User: My target is the bacterial Pvc16 N-terminal domain-containing protein, and my binder is an 86-residue minibinder.

Target: MPDFNVIANVSATMVAVLNKALVAVDPLGTGVTAPIAVLHDLHTPPTPPAEESGVLAVTLVEAREDATARNRPRVRSIDRADSGRVNISKPPIALQLRYLLTPWSRDLGATSSGEERELEHRMLGRIAQVLYDGAIVSGAELQGPGDEPDGNGLAGSIEALKVTLTPLTFEEQTRFWHAVQQKYRVSLTYDIRVVNLDPEKSESVSRVSSREVRYGMVTQ

Starting binder: GRTITVDLGDYKLRIRLDDDGTYQLVQIDKKYGPIPLLRFNSNEEDPEEVREYKKHMIRRMRFTLGNPDLSEEERRELEEAIEELQ

A model of the two together, with the target as the first chain:
């Protein structure tokens, strides 16, 4: 069950899905490798970490509560250590996350502007294709944080994330690029839902099953 | 599970196999920290995009094997990592 790491896990999941997709834009035989997706805040231009032909900047730009989940009932579970008790907790927080995906070609020299734009456009097309074909992210594609072992993470959970292209108006994009003080760049925006975050606190109470058994010894 | 970490010069590559057959590649970068590359279950037939990603990474590792300055330990770790991806 996802804990407070769930937003980081969704970010890692998006990065991994996008890195797998970007292999298709590998400029074989050019001395550089496929573009790489990285988390980045866009306060500075991202650069390839090694020999990659470009960078796809993955930027979390909004996290908000999913309004349809606000009135869900409390959750009850049988205590693992004492089957005579139940644990009661608040329902998970249901979040919706918004990511901005911005391609950046490696600087190959002053005369390569057309090739740089072409690579960026190929990255956008590939991303759009993959996220349209694979709009539900679940199972083996779900990530934990890099060094996170087993636990209450997203990886290995039954969670399923729905990925939806959410167009920003030109005005909204202009405001964003102004806010980060960068020149406008073409990008794609995706919403991820539903991201469940489990509460930490629970209450242990006695089971009410003694009333249910007062008429006798019954069944398994 | 088990973990193999190899040094590729500008970054490290971590390959982890969990007990359930889940396979994870992470690039450990000095600038960006851990970069998730791939997560995939090894008990299933590889999808085409996973096969292509594995070929990409194997090509990178074999290029590094050509470096004459590698220690015996570094060479062995790279060879083990390549075998694991195949």
């Amino acid at each position: 069950m996802p804990d407070f790491n769930v937003i980081a896990n969704v970010s890692a999941t998006m990065v991994a899905v996008l890195n797998k997709a970007l292999v298709a834009v590998d400029p074989l035989g050019t001395g550089v490798t496929a573009p790489i997706a990285v988390l980045h805040d866009l306060h500075t231009p991202p650069t390839p970490p090694a020999e990659e032909s470009g960078v796809l900047a993955v930027t979390l730009v909004e996290a908000r509560e999913d309004a349809t989940a606000r009135n869900r009932p409390r959750v009850r579970s049988i205590d693992r250590a004492d089957s005579g008790r139940v644990n009661i907790s608040k329902p998970p927080i249901a979040l919706q996350l918004r990511y901005l995906l911005t391609p950046w070609s490696r600087d190959l020299g002053a005369t390569s502007s057309g090739e740089e734009r072409e690579l960026e456009h190929r990255m956008l097309g590939r991303i759009a294709q993959v996220l349209y074909d694979g709009a539900i992210v679940s199972g083996a594609e779900l990530q934990g944080p890099g060094d996170e072992p087993d636990g209450n993470g997203l990886a290995g959970s039954i969670e399923a994330l729905k990925v939806t292209l959410t167009p920003l108006t030109f005005e909204e994009q202009t405001r964003f690029w102004h806010a980060v003080q960068q020149k406008y760049r073409v990008s794609l925006t995706y919403d991820i839902r539903v991201v469940n975050l489990d509460p930490e606190k629970s209450e242990s109470v006695s089971r009410v099953s003694s009333r249910e058994v007062r008429y006798g010894m019954v069944t398994q | 599970g088990r973990t193999i970490t190899v040094d590729l010069g500008d970054y490290k590559l971590r390959i982890r196999l969990d007990d359930d057959g889940t396979y994870q590649l992470v690039q450990i970068d000095k600038k960006y920290g851990p970069i998730p590359l791939l997560r995939f279950n090894s008990n299933e037939e590889d999808p085409e995009e996973v096969r292509e990603y594995k070929k990409h990474m194997i090509r990178r590792m074999r290029f590094t094997l050509g470096n004459p300055d590698l220690s015996e330990e570094e060479r062995r770790e790279l060879e083990e990592a390549i075998e694991e991806l195949q």

Where do they meet?

Reply: The site spans a target helix carrying N19, K20 and V23, a strand carrying I36 and V38, and loops bearing acidic D26, E51, E52 and D147. Every structure and binding outcome here is a computer prediction, not a measurement. Each variant is compared with the template, the best design so far.

User: Binder strand residue I35 rests on target I36 and V38, while binder F40 grazes target A140. Could I35L with F40I cost some grip?

Reply: Yes, the predicted grip loosens sharply. No reliable pose emerges, so contacts cannot show which edit is responsible.

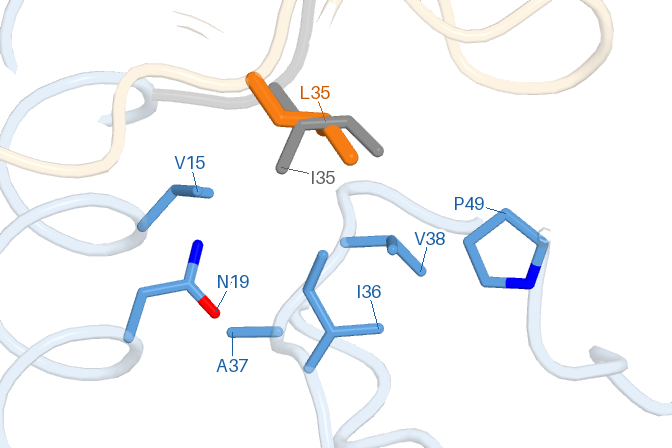
I35L near target I36 and V38, with the old side chain gray, the new one orange and target residues blue. Dashes in these pictures mark polar contacts in a single prediction; the discussion ignores those that don't recur across predictions.

User: Binder strand residue R39 lies against target A140, L142 and Q143, hydrogen-bonding to the backbone of the first two. Does R39M retain, exceed or fall short of the template's binding?

Reply: It is predicted to fall far short. Methionine only brushes that loop, the pose shifts, and binder R14 loses its salt bridge to target D147. Losing a polar tip probably unseats the binder.

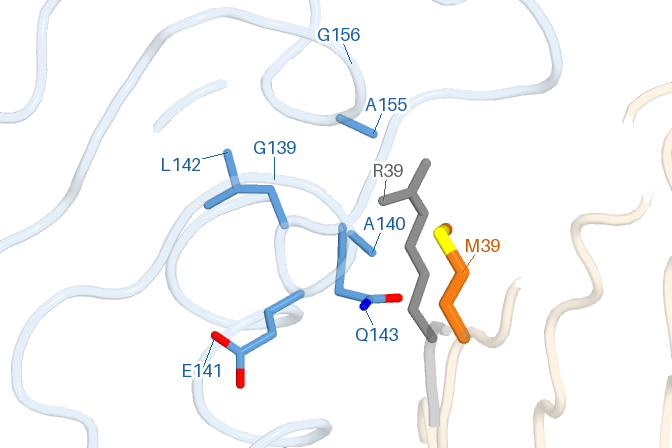
R39M beside target A140, L142 and Q143.

User: Give me a call on R14M with I35V: keep, cut or indifferent? Binder strand residue R14 pairs with target D147, and I35 touches target I36 and V38.

Reply: Cut; modelled binding worsens greatly. Valine keeps both contacts, but methionine finds no steady partner and the pose shifts. The lost charge may contribute, though neither edit is isolated.

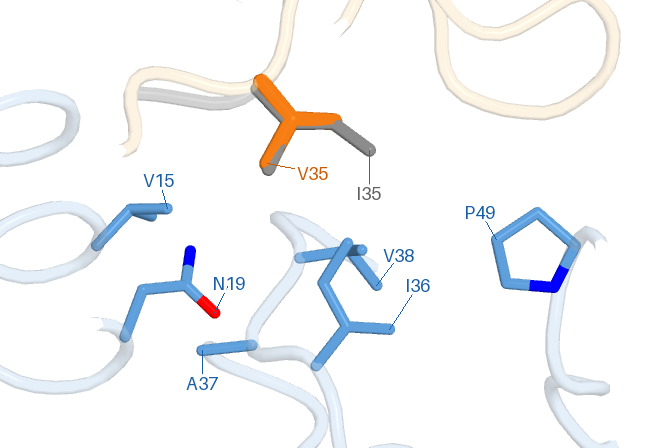
I35V beside target I36 and V38.

User: On the binder's third strand, V26 has no steady contact and Q27 skims target I36, P49 and E52. Could V26Y with Q27R weaken the hold?

Reply: No, the predicted hold tightens, and this becomes the template. Arginine packs against target I36 and forms a salt bridge with target E52, plausibly helping, although the tyrosine could contribute without a steady contact. Binder R16 replaces R14 as the partner of target D147.

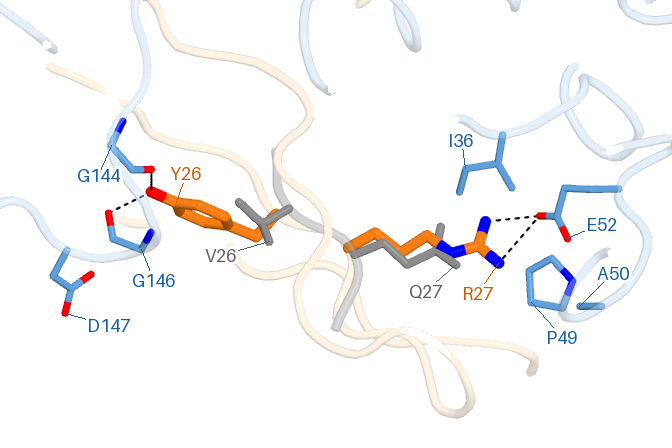
Q27R and V26Y with target I36, E52 and D147.

User: Binder loop residue Y32 touches target V38 and P49 and bonds to target T47's backbone; binder Y26 has no steady partner. How does Y26P with Y32R compare?

Reply: Computed binding falls far short, with no dependable pose. Proline may disrupt the strand, or arginine may suit the nonpolar patch poorly.

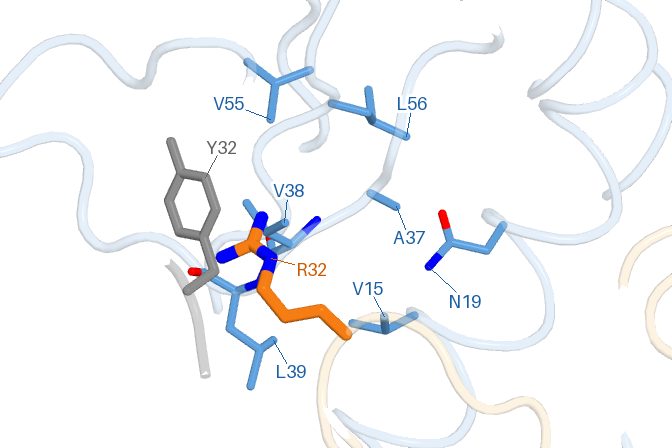
Y32R laid onto the earlier pose, near target V38 and L39.

User: Binder Y32 has those same contacts, and R39 now leans on target A155. Keep or cut Y32V with R39T?

Reply: Cut; expected binding drops steeply, and the binder cannot be placed reliably. Both shorter side chains may fail to reach their partners.

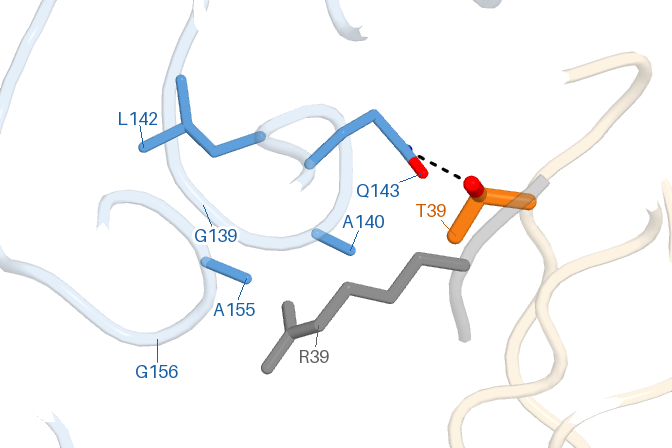
R39T near target A140 and A155.

User: Could R39E alone, changing the residue against target A155, cost grip?

Reply: Yes, the modelled grip loosens. Glutamate settles against target A140 and E141, where like charges may repel. Neutral methionine also fared badly, so repulsion is unlikely to be this position's whole story.

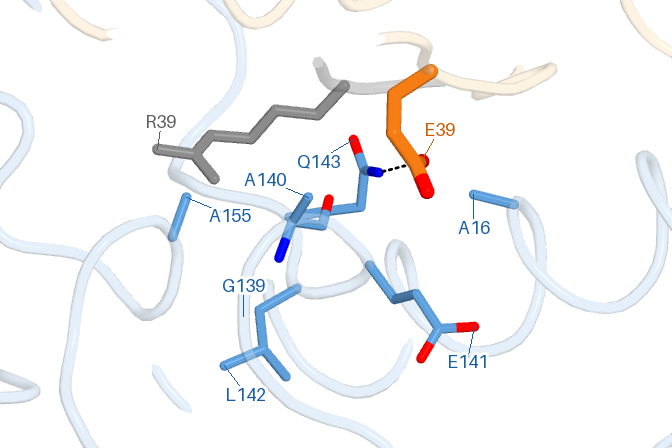
R39E beside target A140 and E141.

User: Binder strand residue L37 sits against target N19. Does L37T match the template?

Reply: It falls short in predicted binding. Threonine only grazes target A16, N19 and K20, suggesting that a small polar side chain fills this space poorly.

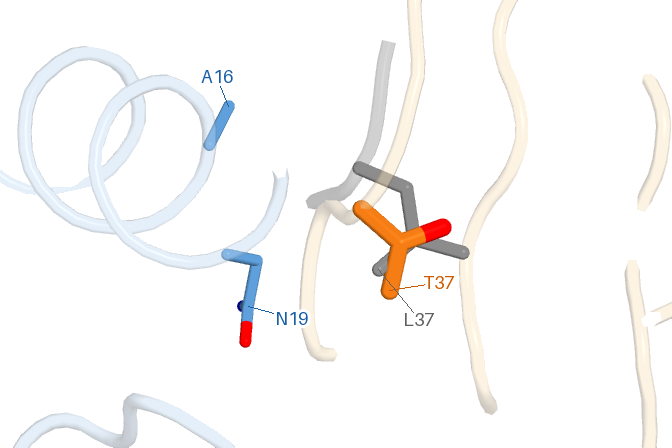
L37T beside target A16 and N19.

User: L17, on the binder's second strand, makes no steady target contact. Your call on L17I?

Reply: Keep; computed binding improves, making this the template. Isoleucine also lacks a steady contact, and binder R16 loses its salt bridge to target D147. The contacts do not explain the gain.

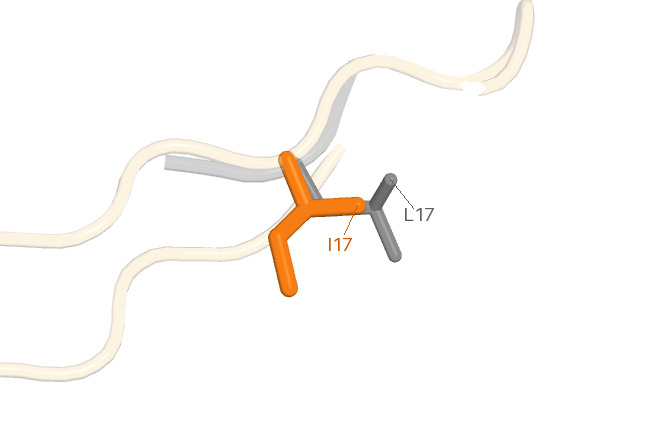
L17I, with no target residue close enough to draw.

User: Binder loop residue K31 hydrogen-bonds to target T47 and touches target P49. Could K31Q loosen the grip?

Reply: No, the predicted grip stays about the same, and the template stands. Glutamine keeps the hydrogen bond, so the charge and the P49 contact seem dispensable.

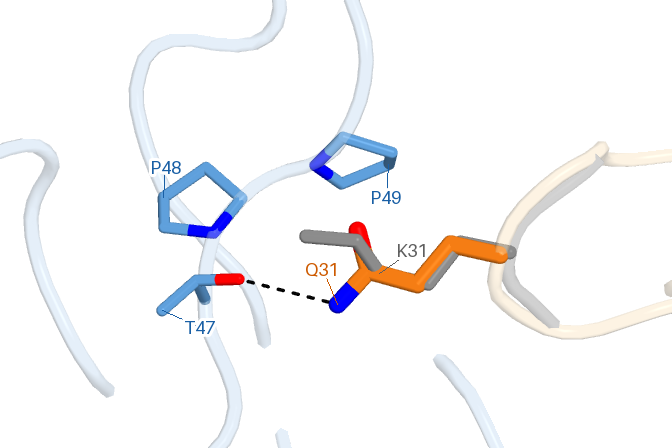
K31Q beside target T47 and P49.

User: Binder I35 touches target I36 and V38, while binder helix residue R51 has no steady partner. Does I35V with R51E retain, exceed or fall short?

Reply: It exceeds the template's modelled binding, and both edits carry forward. Valine keeps its contacts, and the glutamate makes no steady one. The pose shifts: binder Y11 hydrogen-bonds to target E51, and binder D10 no longer sits near that like charge. This may ease repulsion, but neither edit earns sole credit.

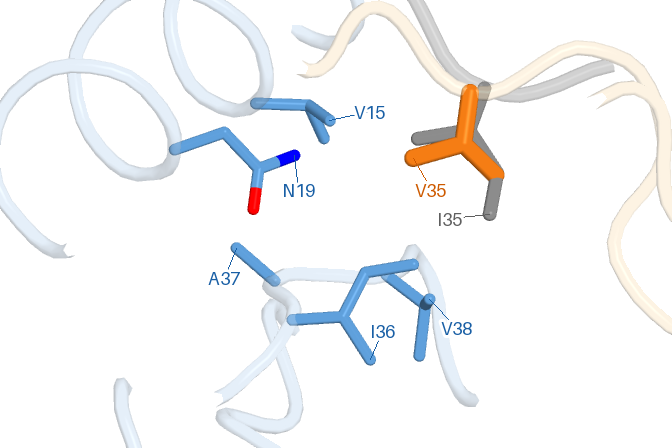
I35V near target I36, A37 and V38.

User: Binder Y26 now rests on target D147. Binder helix residue R60 touches target T33 and pairs with target E52. Keep or cut Y26P with R60L?

Reply: Cut; predicted binding is far worse, without a trustworthy pose. Proline removes a backbone hydrogen-bond donor and leucine cannot form a salt bridge; either could be responsible.

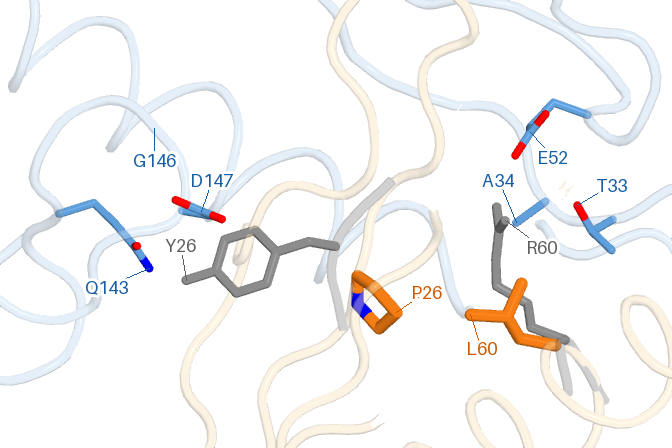
R60L and Y26P laid onto the earlier pose, near target T33, E52 and D147.

User: Binder R39 now hydrogen-bonds through its backbone to target K20. Could R39K cost grip?

Reply: No, the computed grip is about level, so the template stays. The backbone bond survives, and lysine, also long and positive, seems an adequate substitute.

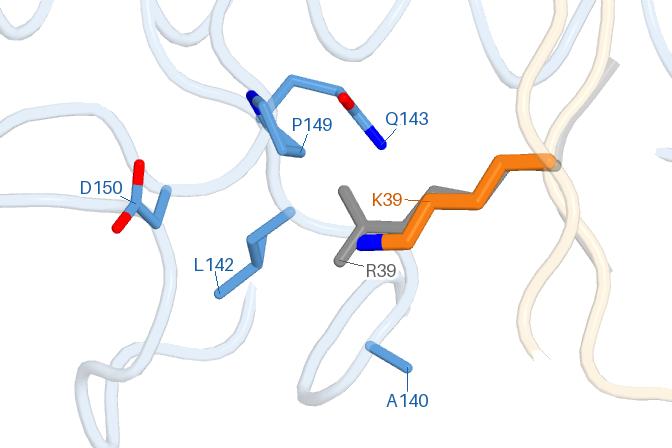
R39K near target A140, L142 and Q143.

User: Binder L37 now contacts target I36. How does L37F measure up?

Reply: It retains the predicted binding without displacing the template. The ring reaches target N19 and I36, while other contacts come and go. Given the threonine result, nonpolar bulk probably matters more than exact shape.

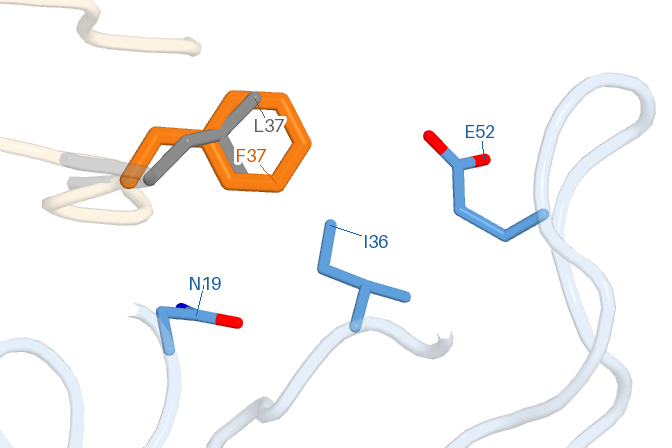
L37F beside target N19 and I36.

User: On the binder's fourth strand, P34 touches target G146 and L38 touches target K20. Your call on P34A with L38S?

Reply: Cut; expected binding worsens greatly. Alanine merely skims target D147, serine has no steady contact, and binder H56 and R59 lose hydrogen bonds to target D26 and T30. Reduced strand packing may also loosen the binder's helix.

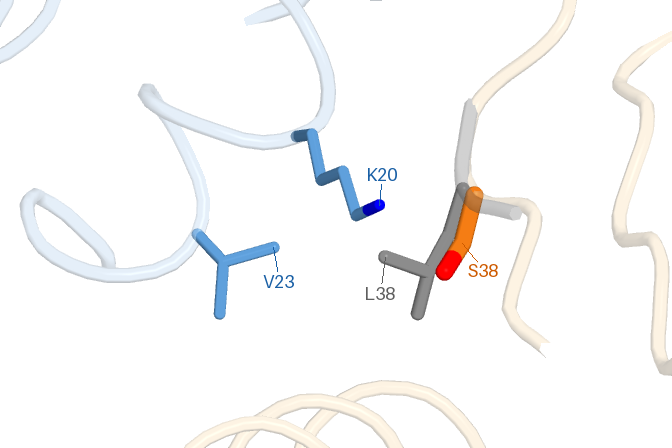
L38S beside target K20 and V23.

User: Binder strand residue Q24 has no lasting target contact. Could Q24G weaken the hold?

Reply: No, the modelled hold is much as before, and the template stays. Glycine has no steady partner either, and some packing rearranges elsewhere. This side chain appears to matter little.

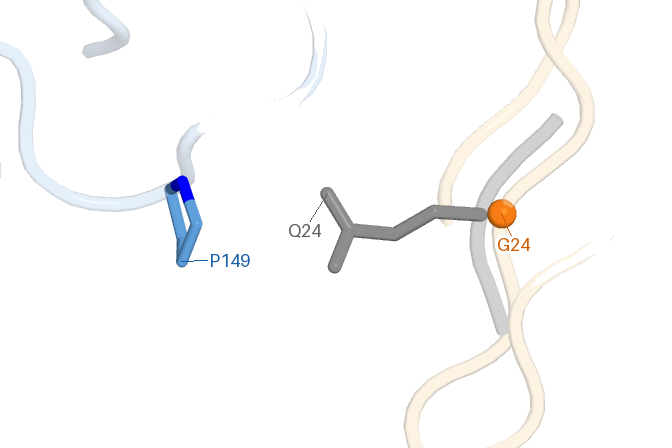
Q24G near target P149.

User: Binder loop residue E45 forms a salt bridge with target K20, which binder helix residue Y53 also touches. Does E45D with Y53F retain binding?

Reply: It is predicted to, leaving the template unchanged. The shorter aspartate only brushes target K20, but phenylalanine keeps the packing, suggesting that neither the bridge nor the hydroxyl is essential.

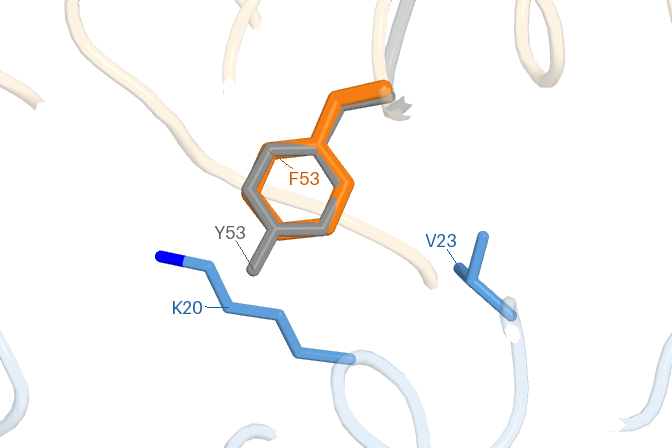
Y53F beside target K20 and V23.

User: Binder strand residue D29 grazes target P49, and Y32 lies on target V38. Keep, cut or indifferent on D29N with Y32I?

Reply: Cut; computed binding worsens. Isoleucine still reaches target V38, but asparagine has no steady contact, and binder R27 and F63 lose packing against target P49 and T33. Either edit could have disturbed the fit.

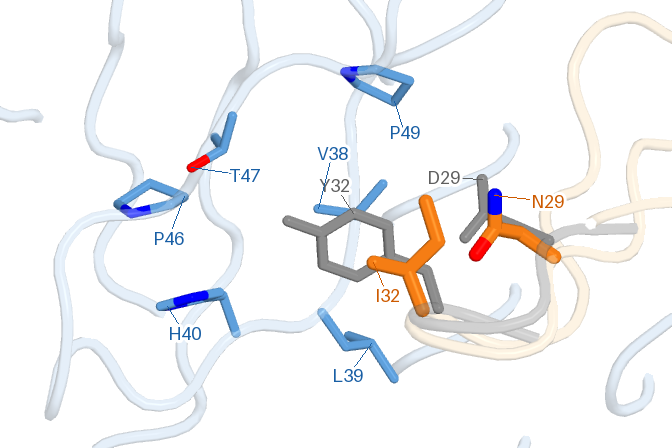
Y32I and D29N near target V38, T47 and P49.

User: Which design is best overall?

Reply: The one carrying L17I, V26Y, Q27R, I35V and R51E. Its predicted binding is far better than the start's, with a confidently modelled interface.

Final binder: GRTITVDLGDYKLRIRIDDDGTYQLYRIDKKYGPVPLLRFNSNEEDPEEVEEYKKHMIRRMRFTLGNPDLSEEERRELEEAIEELQ

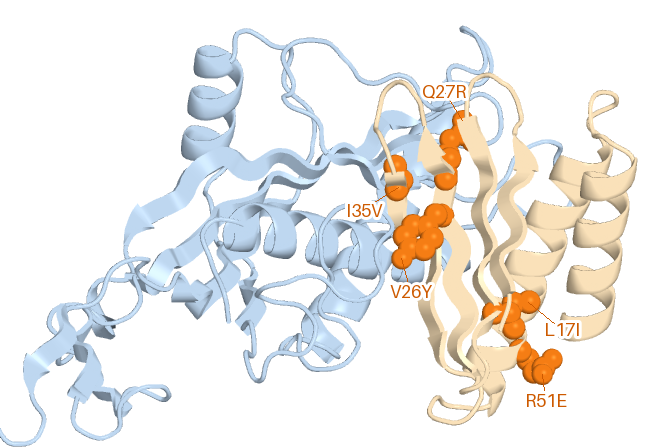
The final complex, with the target pale blue, the binder pale orange and side chains that differ from the start as orange spheres.

User: What does this target want from a binder?

Reply: The predictions favor a nonpolar binder strand at positions 34 to 38. Binder V35 covers target I36 and V38, P36 meets target V15, A16 and N19, leucine or phenylalanine suits position 37, and L38 lies against target K20.

Around that strand, they favor arginines facing the acidic loops: binder R27 pairs with target E51 and E52, R14 with target D147, R59 with target D26, and R60 with target E52, though none is tested alone. Binder position 39 suits arginine or lysine, and position 53 accepts tyrosine or phenylalanine.

They argue against methionine or glutamate at binder position 39 and threonine at 37. Less certainly, since the edits came in pairs, they disfavor proline at 26, replacing Y32, shrinking P34 and L38, and combining I35L with F40I.